User: The target is major sperm protein from Rhabditida.

Target sequence: MKLPTVSERNFQLDIEPRDKLVFAGDLTGEIRVKLKLTNNSDSKQAFKVKCTRNDLFRIRPSTGILDYGESVDINITYRCLNKQIPESNRHHFGIYHIPAPEGCSCVSAWLEHYGPPQGELRMKVFFENSNPS

Starting binder: SKEAAIDFLKAAEKKFSPLTPKEFLRFSSYLKTTMSNEYREIVSKKLRRKLSKILDKLSLVYKKNPNDKKAKEKVIKEYKEFIKELKKELSQ

This is the structural model for those sequences.
Amino acid sequence: MKLPTVSERNFQLDIEPRDKLVFAGDLTGEIRVKLKLTNNSDSKQAFKVKCTRNDLFRIRPSTGILDYGESVDINITYRCLNKQIPESNRHHFGIYHIPAPEGCSCVSAWLEHYGPPQGELRMKVFFENSNPS
Amino acid sequence: SKEAAIDFLKAAEKKFSPLTPKEFLRFSSYLKTTMSNEYREIVSKKLRRKLSKILDKLSLVYKKNPNDKKAKEKVIKEYKEFIKELKKELSQ
Repeated sequence: MKLPTVSERNFQLDIEPRDKLVFAGDLTGEIRVKLKLTNNSDSKQAFKVKCTRNDLFRIRPSTGILDYGESVDINITYRCLNKQIPESNRHHFGIYHIPAPEGCSCVSAWLEHYGPPQGELRMKVFFENSNPS
Repeated sequence: SKEAAIDFLKAAEKKFSPLTPKEFLRFSSYLKTTMSNEYREIVSKKLRRKLSKILDKLSLVYKKNPNDKKAKEKVIKEYKEFIKELKKELSQ
């Protein structure tokens, strides 16, 4: 078992859901789930959401800036590729954040950042097929 | 420790003067990260947020008025007063 990194121990955004993303429904089609981020940290934050399979998942928005106490809903859409239903626990999403200096764009904040993020969270992905056949 | 947090912020202040705006931006992010990650259990959330706002003011001065020594010194004075406030809070 791998111990969490310093960045993983220091993830400071409130996130719902926190531990896993579950795509439940007709897995031969399209399923949308929502991820809510809230900035209850010490500073204005630039966030970034990434996944292992950009062909299976669309993330909107995938980056942004959260002021003190601000929330954002991130819509993650799964779309079946080549009629192949993916296995659970084979993919993950990474959520990353760094302080966002005042007057700095999200793009600039990430471009100028060196080293690990202030905080990082990895979310496991699960699929639950409820195809009505 | 309490003394380490104060010494860290005092040492950081001495580094401000020669920084370009981009260098200050990176240093400010480092300071905010360190305070939130390493000193979270020593320095209250209220004080950590106050520091972040002071550093944001200073970042704007570096960006908009990089050659304005008076504007920088005014916000650095706020930073030094913050260290005094922190010192009082930690000695109680």

All structures and binding effects here are computed estimates that await experimental confirmation.

Trial 1 makes two swaps in binder helix 2, T33N and N37E. T33 rests against target Q118, while N37 touches target N10 and hydrogen-bonds to Q12. Is predicted affinity intact?

Advisor: No, it drops sharply, so the starting design remains the incumbent. No reliable bound arrangement emerges. Glutamate cannot donate hydrogen bonds as asparagine does, which may matter among these target amides, but either swap could be responsible.

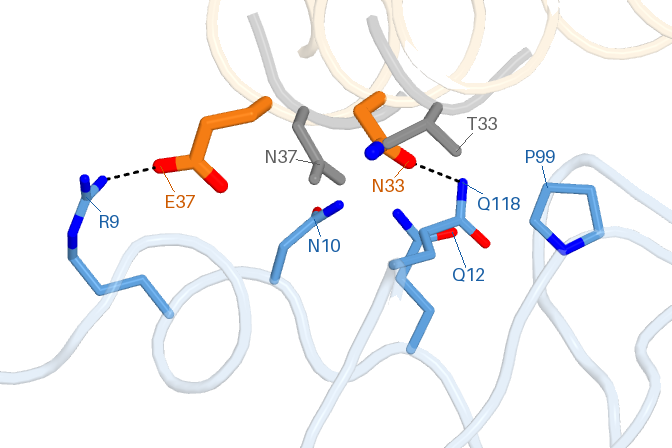
T33N and N37E near target N10, Q12 and Q118, with old side chains gray, new ones orange and target residues blue. Each close-up shows one of several predicted models, with close polar atoms joined by dashes; a bond that most other predictions lack is treated as absent in the text.

User: Trial 2 pairs K63M in helix 3 with F82Y in helix 4. K63 hydrogen-bonds to the backbone of target G103; F82 has no lasting target contact. Before I order this, does it hurt predicted binding?

Advisor: No, it helps, and this becomes the incumbent. M63 only grazes G103, Y82 makes no stable contact, and binder D56 gains a hydrogen bond to the backbone of target E102. The loop may fit better, though neither swap can be credited alone.

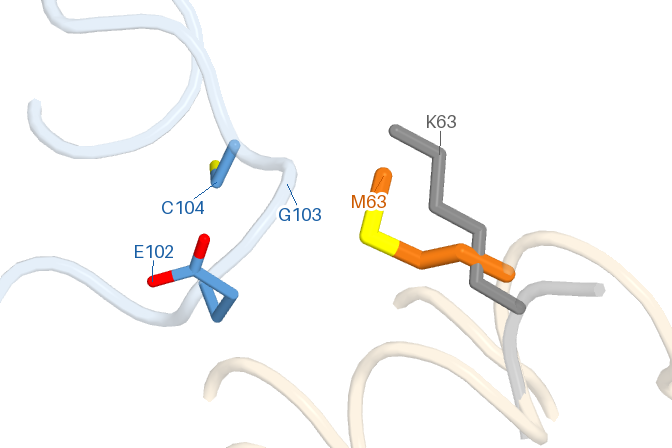
K63M beside target E102, G103 and C104.

User: Trial 3 is L60K, where the helix 3 leucine lies against target E102. Should I expect it to keep, gain or lose binding?

Advisor: It is predicted to keep about the same binding, so the incumbent stays. K60 still leans on E102 without forming a salt bridge, and binder R49 picks up contact with target Y68. Lysine's hydrocarbon stem probably stands in for leucine.

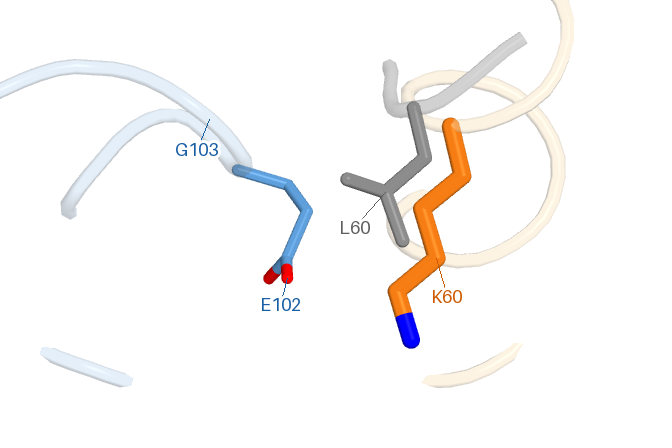
L60K beside target E102 and G103.

User: Trial 4 combines S36Q in helix 2 with R48Y in helix 3. S36 hydrogen-bonds to target D42, and R48 presses against D42 in a salt bridge. Is modelled binding preserved?

Advisor: No, it is greatly reduced, and the pair is dropped. The binder cannot be placed with confidence. Tyrosine removes the positive charge and glutamine needs more room than serine, so both could disturb the grip on D42.

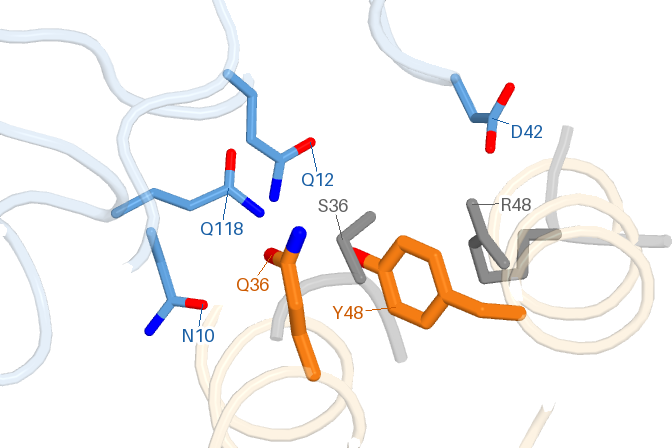
S36Q and R48Y with target N10, Q12, D42 and Q118.

User: Trial 5 is L25I, at a helix 2 residue touching target P101. Does that leave predicted affinity intact?

Advisor: Yes, essentially unchanged, and the incumbent stands. I25 also touches P101, suggesting that either branching pattern can cover the proline ring.

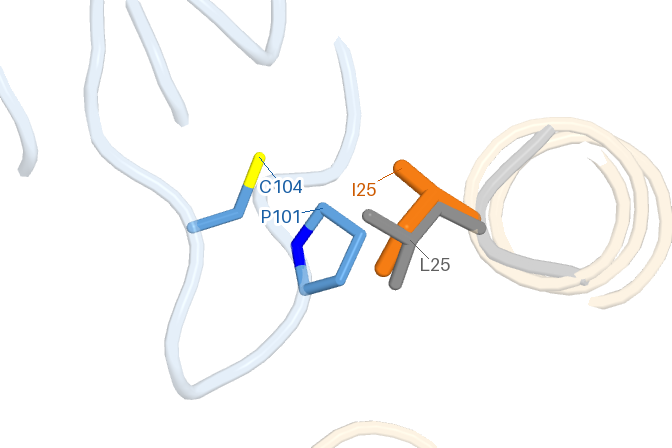
L25I beside target P101 and C104.

User: Trial 6 brings N37T and M63N. In the incumbent, N37 touches target N10 and hydrogen-bonds to Q12 and the Q118 backbone, while M63 grazes G103. Is binding expected to suffer?

Advisor: Yes, predicted binding weakens, so neither is kept. T37 retains only the N10 contact, and N63 brushes E102 and G103. New hydrogen bonds join binder T33 to Q118 and the binder S36 backbone to Q12, but apparently do not compensate. Threonine may lack asparagine's reach, although M63N could contribute.

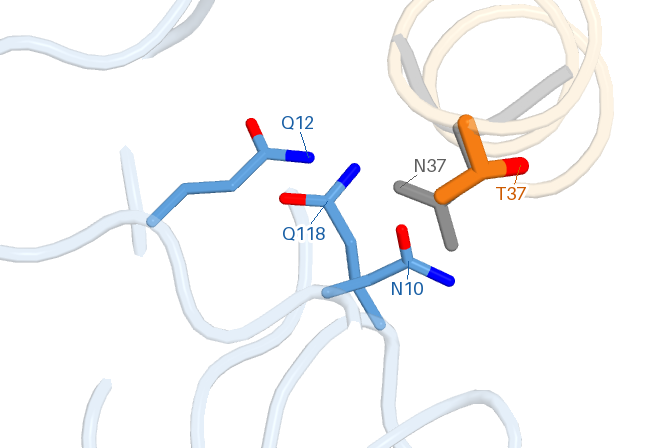
N37T with target N10, Q12 and Q118.

User: Trial 7 is R48Q with R49Q. R48 forms the D42 salt bridge; R49 contacts D42 and hydrogen-bonds to the target backbone at N40 and S41. What is the forecast: keep, gain or lose?

Advisor: A large predicted loss, with no dependable complex, so both arginines stay. Glutamine is shorter and neutral, and likely cannot replace their hold on this acidic loop.

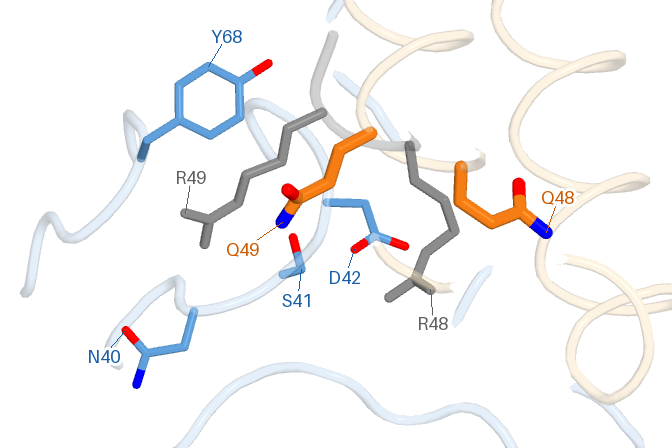
R48Q and R49Q with target N40, S41, D42 and Y68.

User: Trial 8 is K22R in helix 2. K22 lies against target E112 and forms a salt bridge with it. Is binding preserved in the prediction?

Advisor: Yes, essentially, and the incumbent is unchanged. R22 keeps the salt bridge with less close packing, so the charge seems to matter more than the shape.

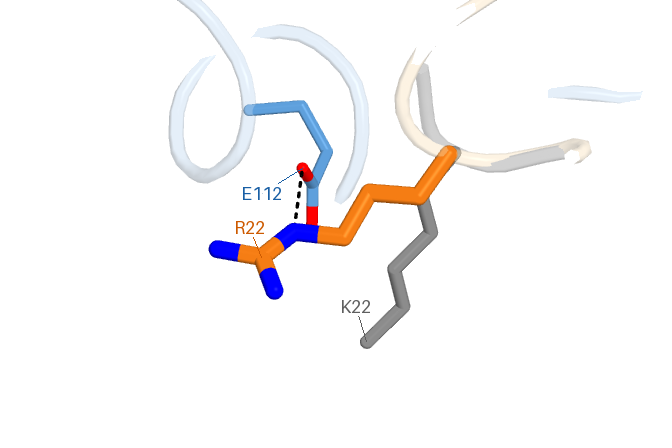
K22R beside target E112.

User: Trial 9 is D56Q in helix 3. D56 touches target E102 and hydrogen-bonds to its backbone, with the two negative charges close together. Does computed affinity hold?

Advisor: No, it falls steeply, and D56 stays. Q56 touches and hydrogen-bonds to E102, and binder R49 gains contact with Y68, but the backbone bond is gone. The shorter aspartate may fit this loop better, though the contacts do not fully explain so large a loss.

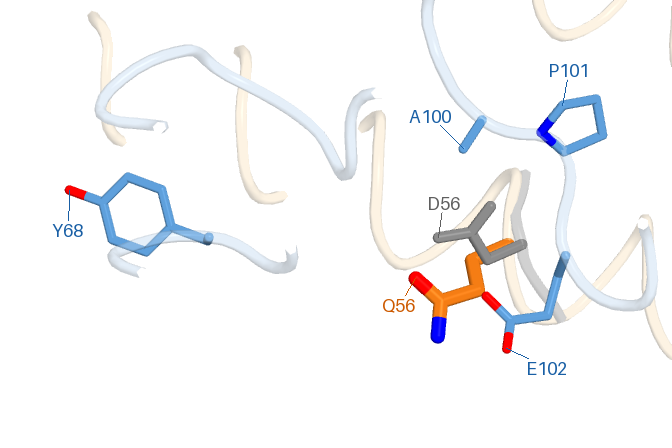
D56Q with target Y68, A100, P101 and E102.

User: Trial 10 joins R26Y and N37S in helix 2. R26 contacts target Y114 and E112, salt-bridging to the latter; N37 engages N10, Q12 and Q118. If I order it, should I expect weaker binding?

Advisor: Yes, much weaker by prediction, so it is set aside. Y26 keeps only Y114, and S37 scarcely reaches N10. The binder S36 backbone gains a bond to Q12, while D56 loses its bond to E102. Losing polar contacts at both swapped sites probably explains it, in unknown shares.

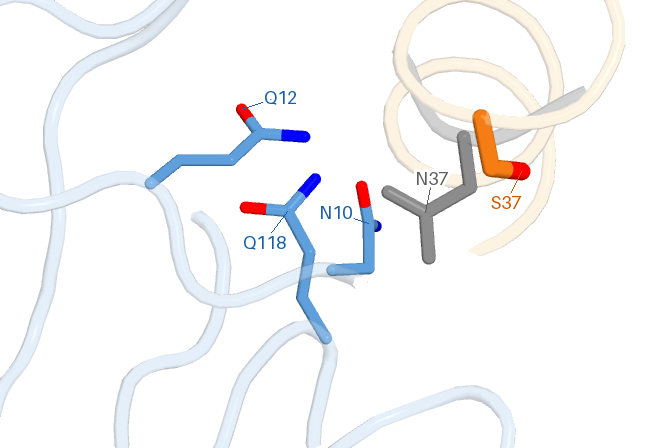
N37S with target N10, Q12 and Q118.

User: Trial 11 is L25H, again replacing the leucine against target P101. Is it likely to keep, gain or lose binding?

Advisor: Likely to keep it, without displacing the incumbent. H25 touches both P101 and C104 for no clear predicted benefit. As with isoleucine, covering the proline may be enough.

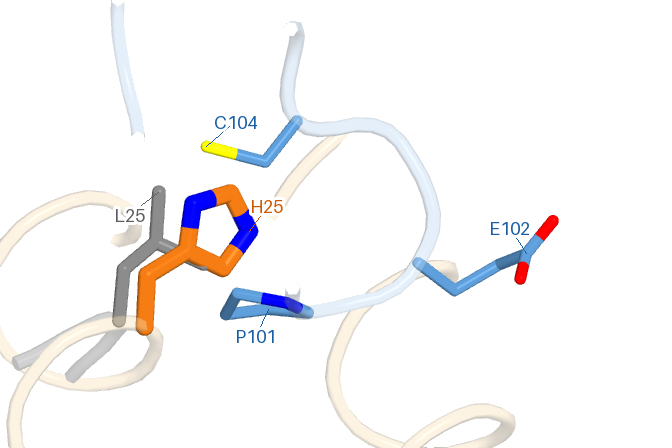
L25H with target P101, E102 and C104.

User: Trial 12 is T33S with N37T. T33 rests on target Q118, and N37 contacts N10 while bonding to Q12 and Q118. Is predicted binding preserved?

Advisor: No, it is reduced, and the incumbent stays. S33 still touches Q118, but T37 contacts only N10. Binder R40 loses its hydrogen bond to N10, while the S36 backbone gains one to Q12. Every N37 replacement so far fares worse, which implicates its amide, though each comes with a second swap.

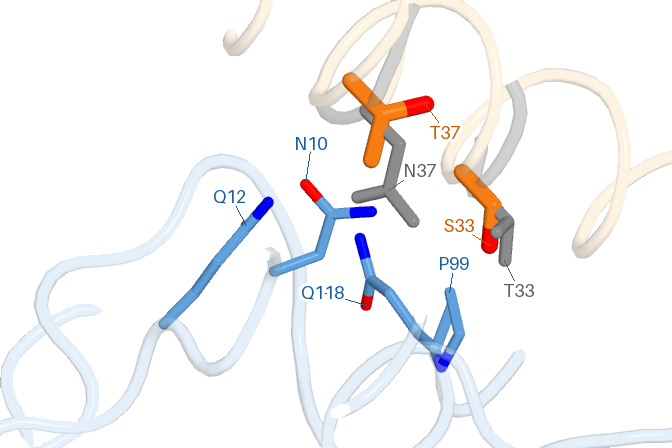
T33S and N37T with target N10, Q12, P99 and Q118.

User: Trial 13 is R48I alone, replacing the arginine that salt-bridges to target D42. Is modelled affinity intact?

Advisor: No, it drops heavily, leaving no convincing bound structure, and R48 is retained. This isolates the position: tyrosine, glutamine and isoleucine all lack the positive charge, so the salt bridge is probably an anchor.

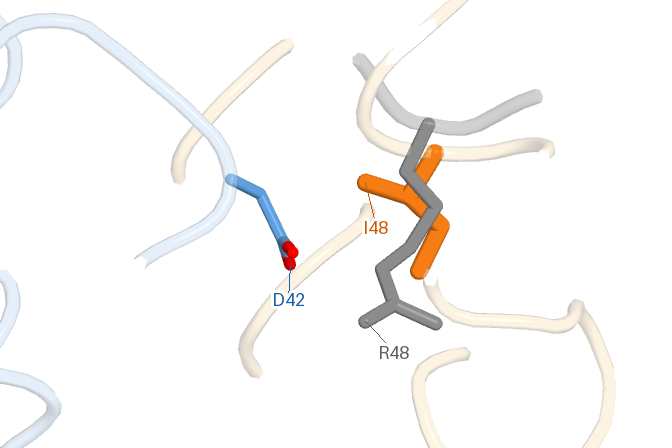
R48I beside target D42.

User: Trial 14 combines K22Q and S52N. K22 salt-bridges to target E112; S52, in helix 3, touches S43 and hydrogen-bonds to the D42 backbone. Before it goes on an order, does it hurt predicted binding?

Advisor: Yes, badly, so neither carries forward. Q22 hardly meets E112, while N52 keeps serine's contacts. Binder S36 gains hydrogen bonds to Q12 and Q118, and R49 gains contact with Y68. Since arginine is tolerated at 22, the lost charge is the likelier cause, though S52N is not cleared.

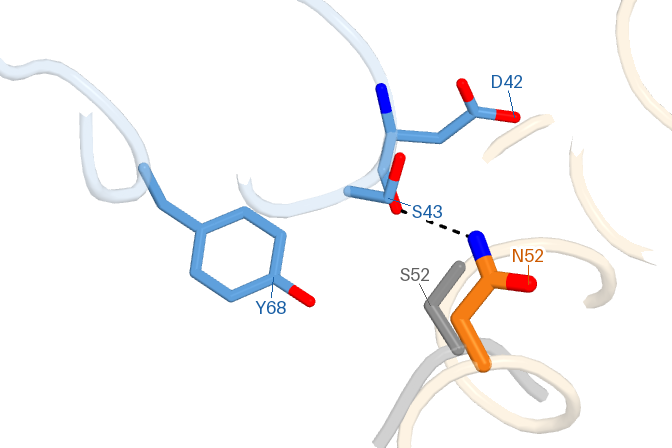
S52N with target D42, S43 and Y68.

User: Trial 15 is S29T in helix 2, where serine just brushes target P99 and H113. Is binding expected to hold, rise or fall?

Advisor: It is predicted to rise, making this the incumbent. T29 sits against P99 and hydrogen-bonds to its backbone, and binder N37 gains a hydrogen bond to Q118. The added methyl plausibly fills space and orients the hydroxyl.

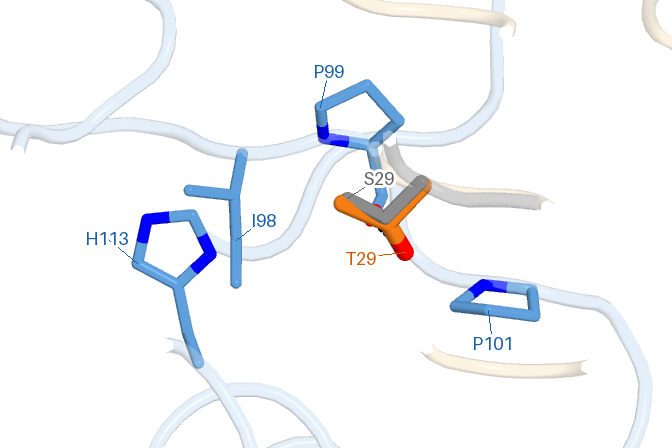
S29T with target I98, P99, P101 and H113.

User: Trial 16 pairs S17L in a binder loop with S28D in helix 2. S17 has no persistent target contact, and S28 skims target P101. Is computed binding preserved?

Advisor: Preserved and improved, so both swaps enter the incumbent. D28 rests against P101, while L17 makes no lasting contact. Binder K22 packs against E112, S36 bonds to Q12 and K53 touches Y68, though D56 loses its bond to the E102 backbone. Fuller coverage of P101 may help, but an indirect effect of L17 is also possible.

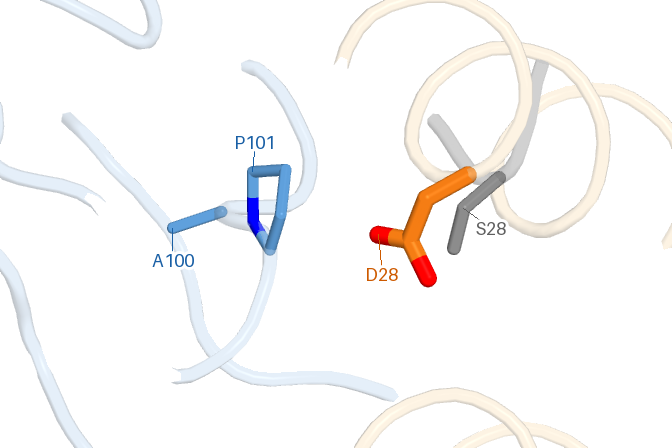
S28D beside target A100 and P101.

User: Which design is best overall?

Advisor: The trial 16 design, carrying S17L, S28D, S29T, K63M and F82Y. It has a confidently modelled interface and is predicted to bind far better than the start.

Final binder: SKEAAIDFLKAAEKKFLPLTPKEFLRFDTYLKTTMSNEYREIVSKKLRRKLSKILDKLSLVYMKNPNDKKAKEKVIKEYKEYIKELKKELSQ

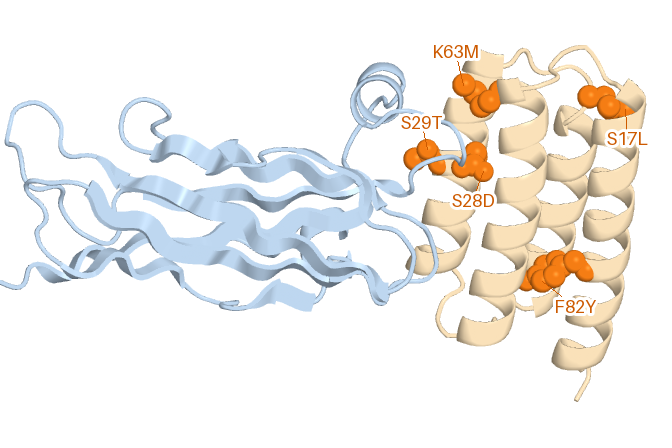
The whole final complex, with the target pale blue, the binder pale orange and side chains that differ from the start as orange spheres.

User: What does this target want from a binder?

Advisor: The predictions favor positive charge at two acidic sites. Target D42 and its loop take binder R48, the best-supported anchor, alongside R49 and the small polar S36 and S52. Target E112 takes R26 and either lysine or arginine at 22.

They also favor asparagine at binder 37 among target N10, Q12 and Q118, and threonine at 29 against P99. Binder 25 accepts leucine, isoleucine or histidine over P101, with D28 alongside. Near target E102, aspartate at 56 is preferred to glutamine despite the like charges, while 60 accepts leucine or lysine.

The predictions argue against neutralizing R48, making D56Q, removing the charges facing E112 or replacing N37, though those last two lessons rest on paired swaps.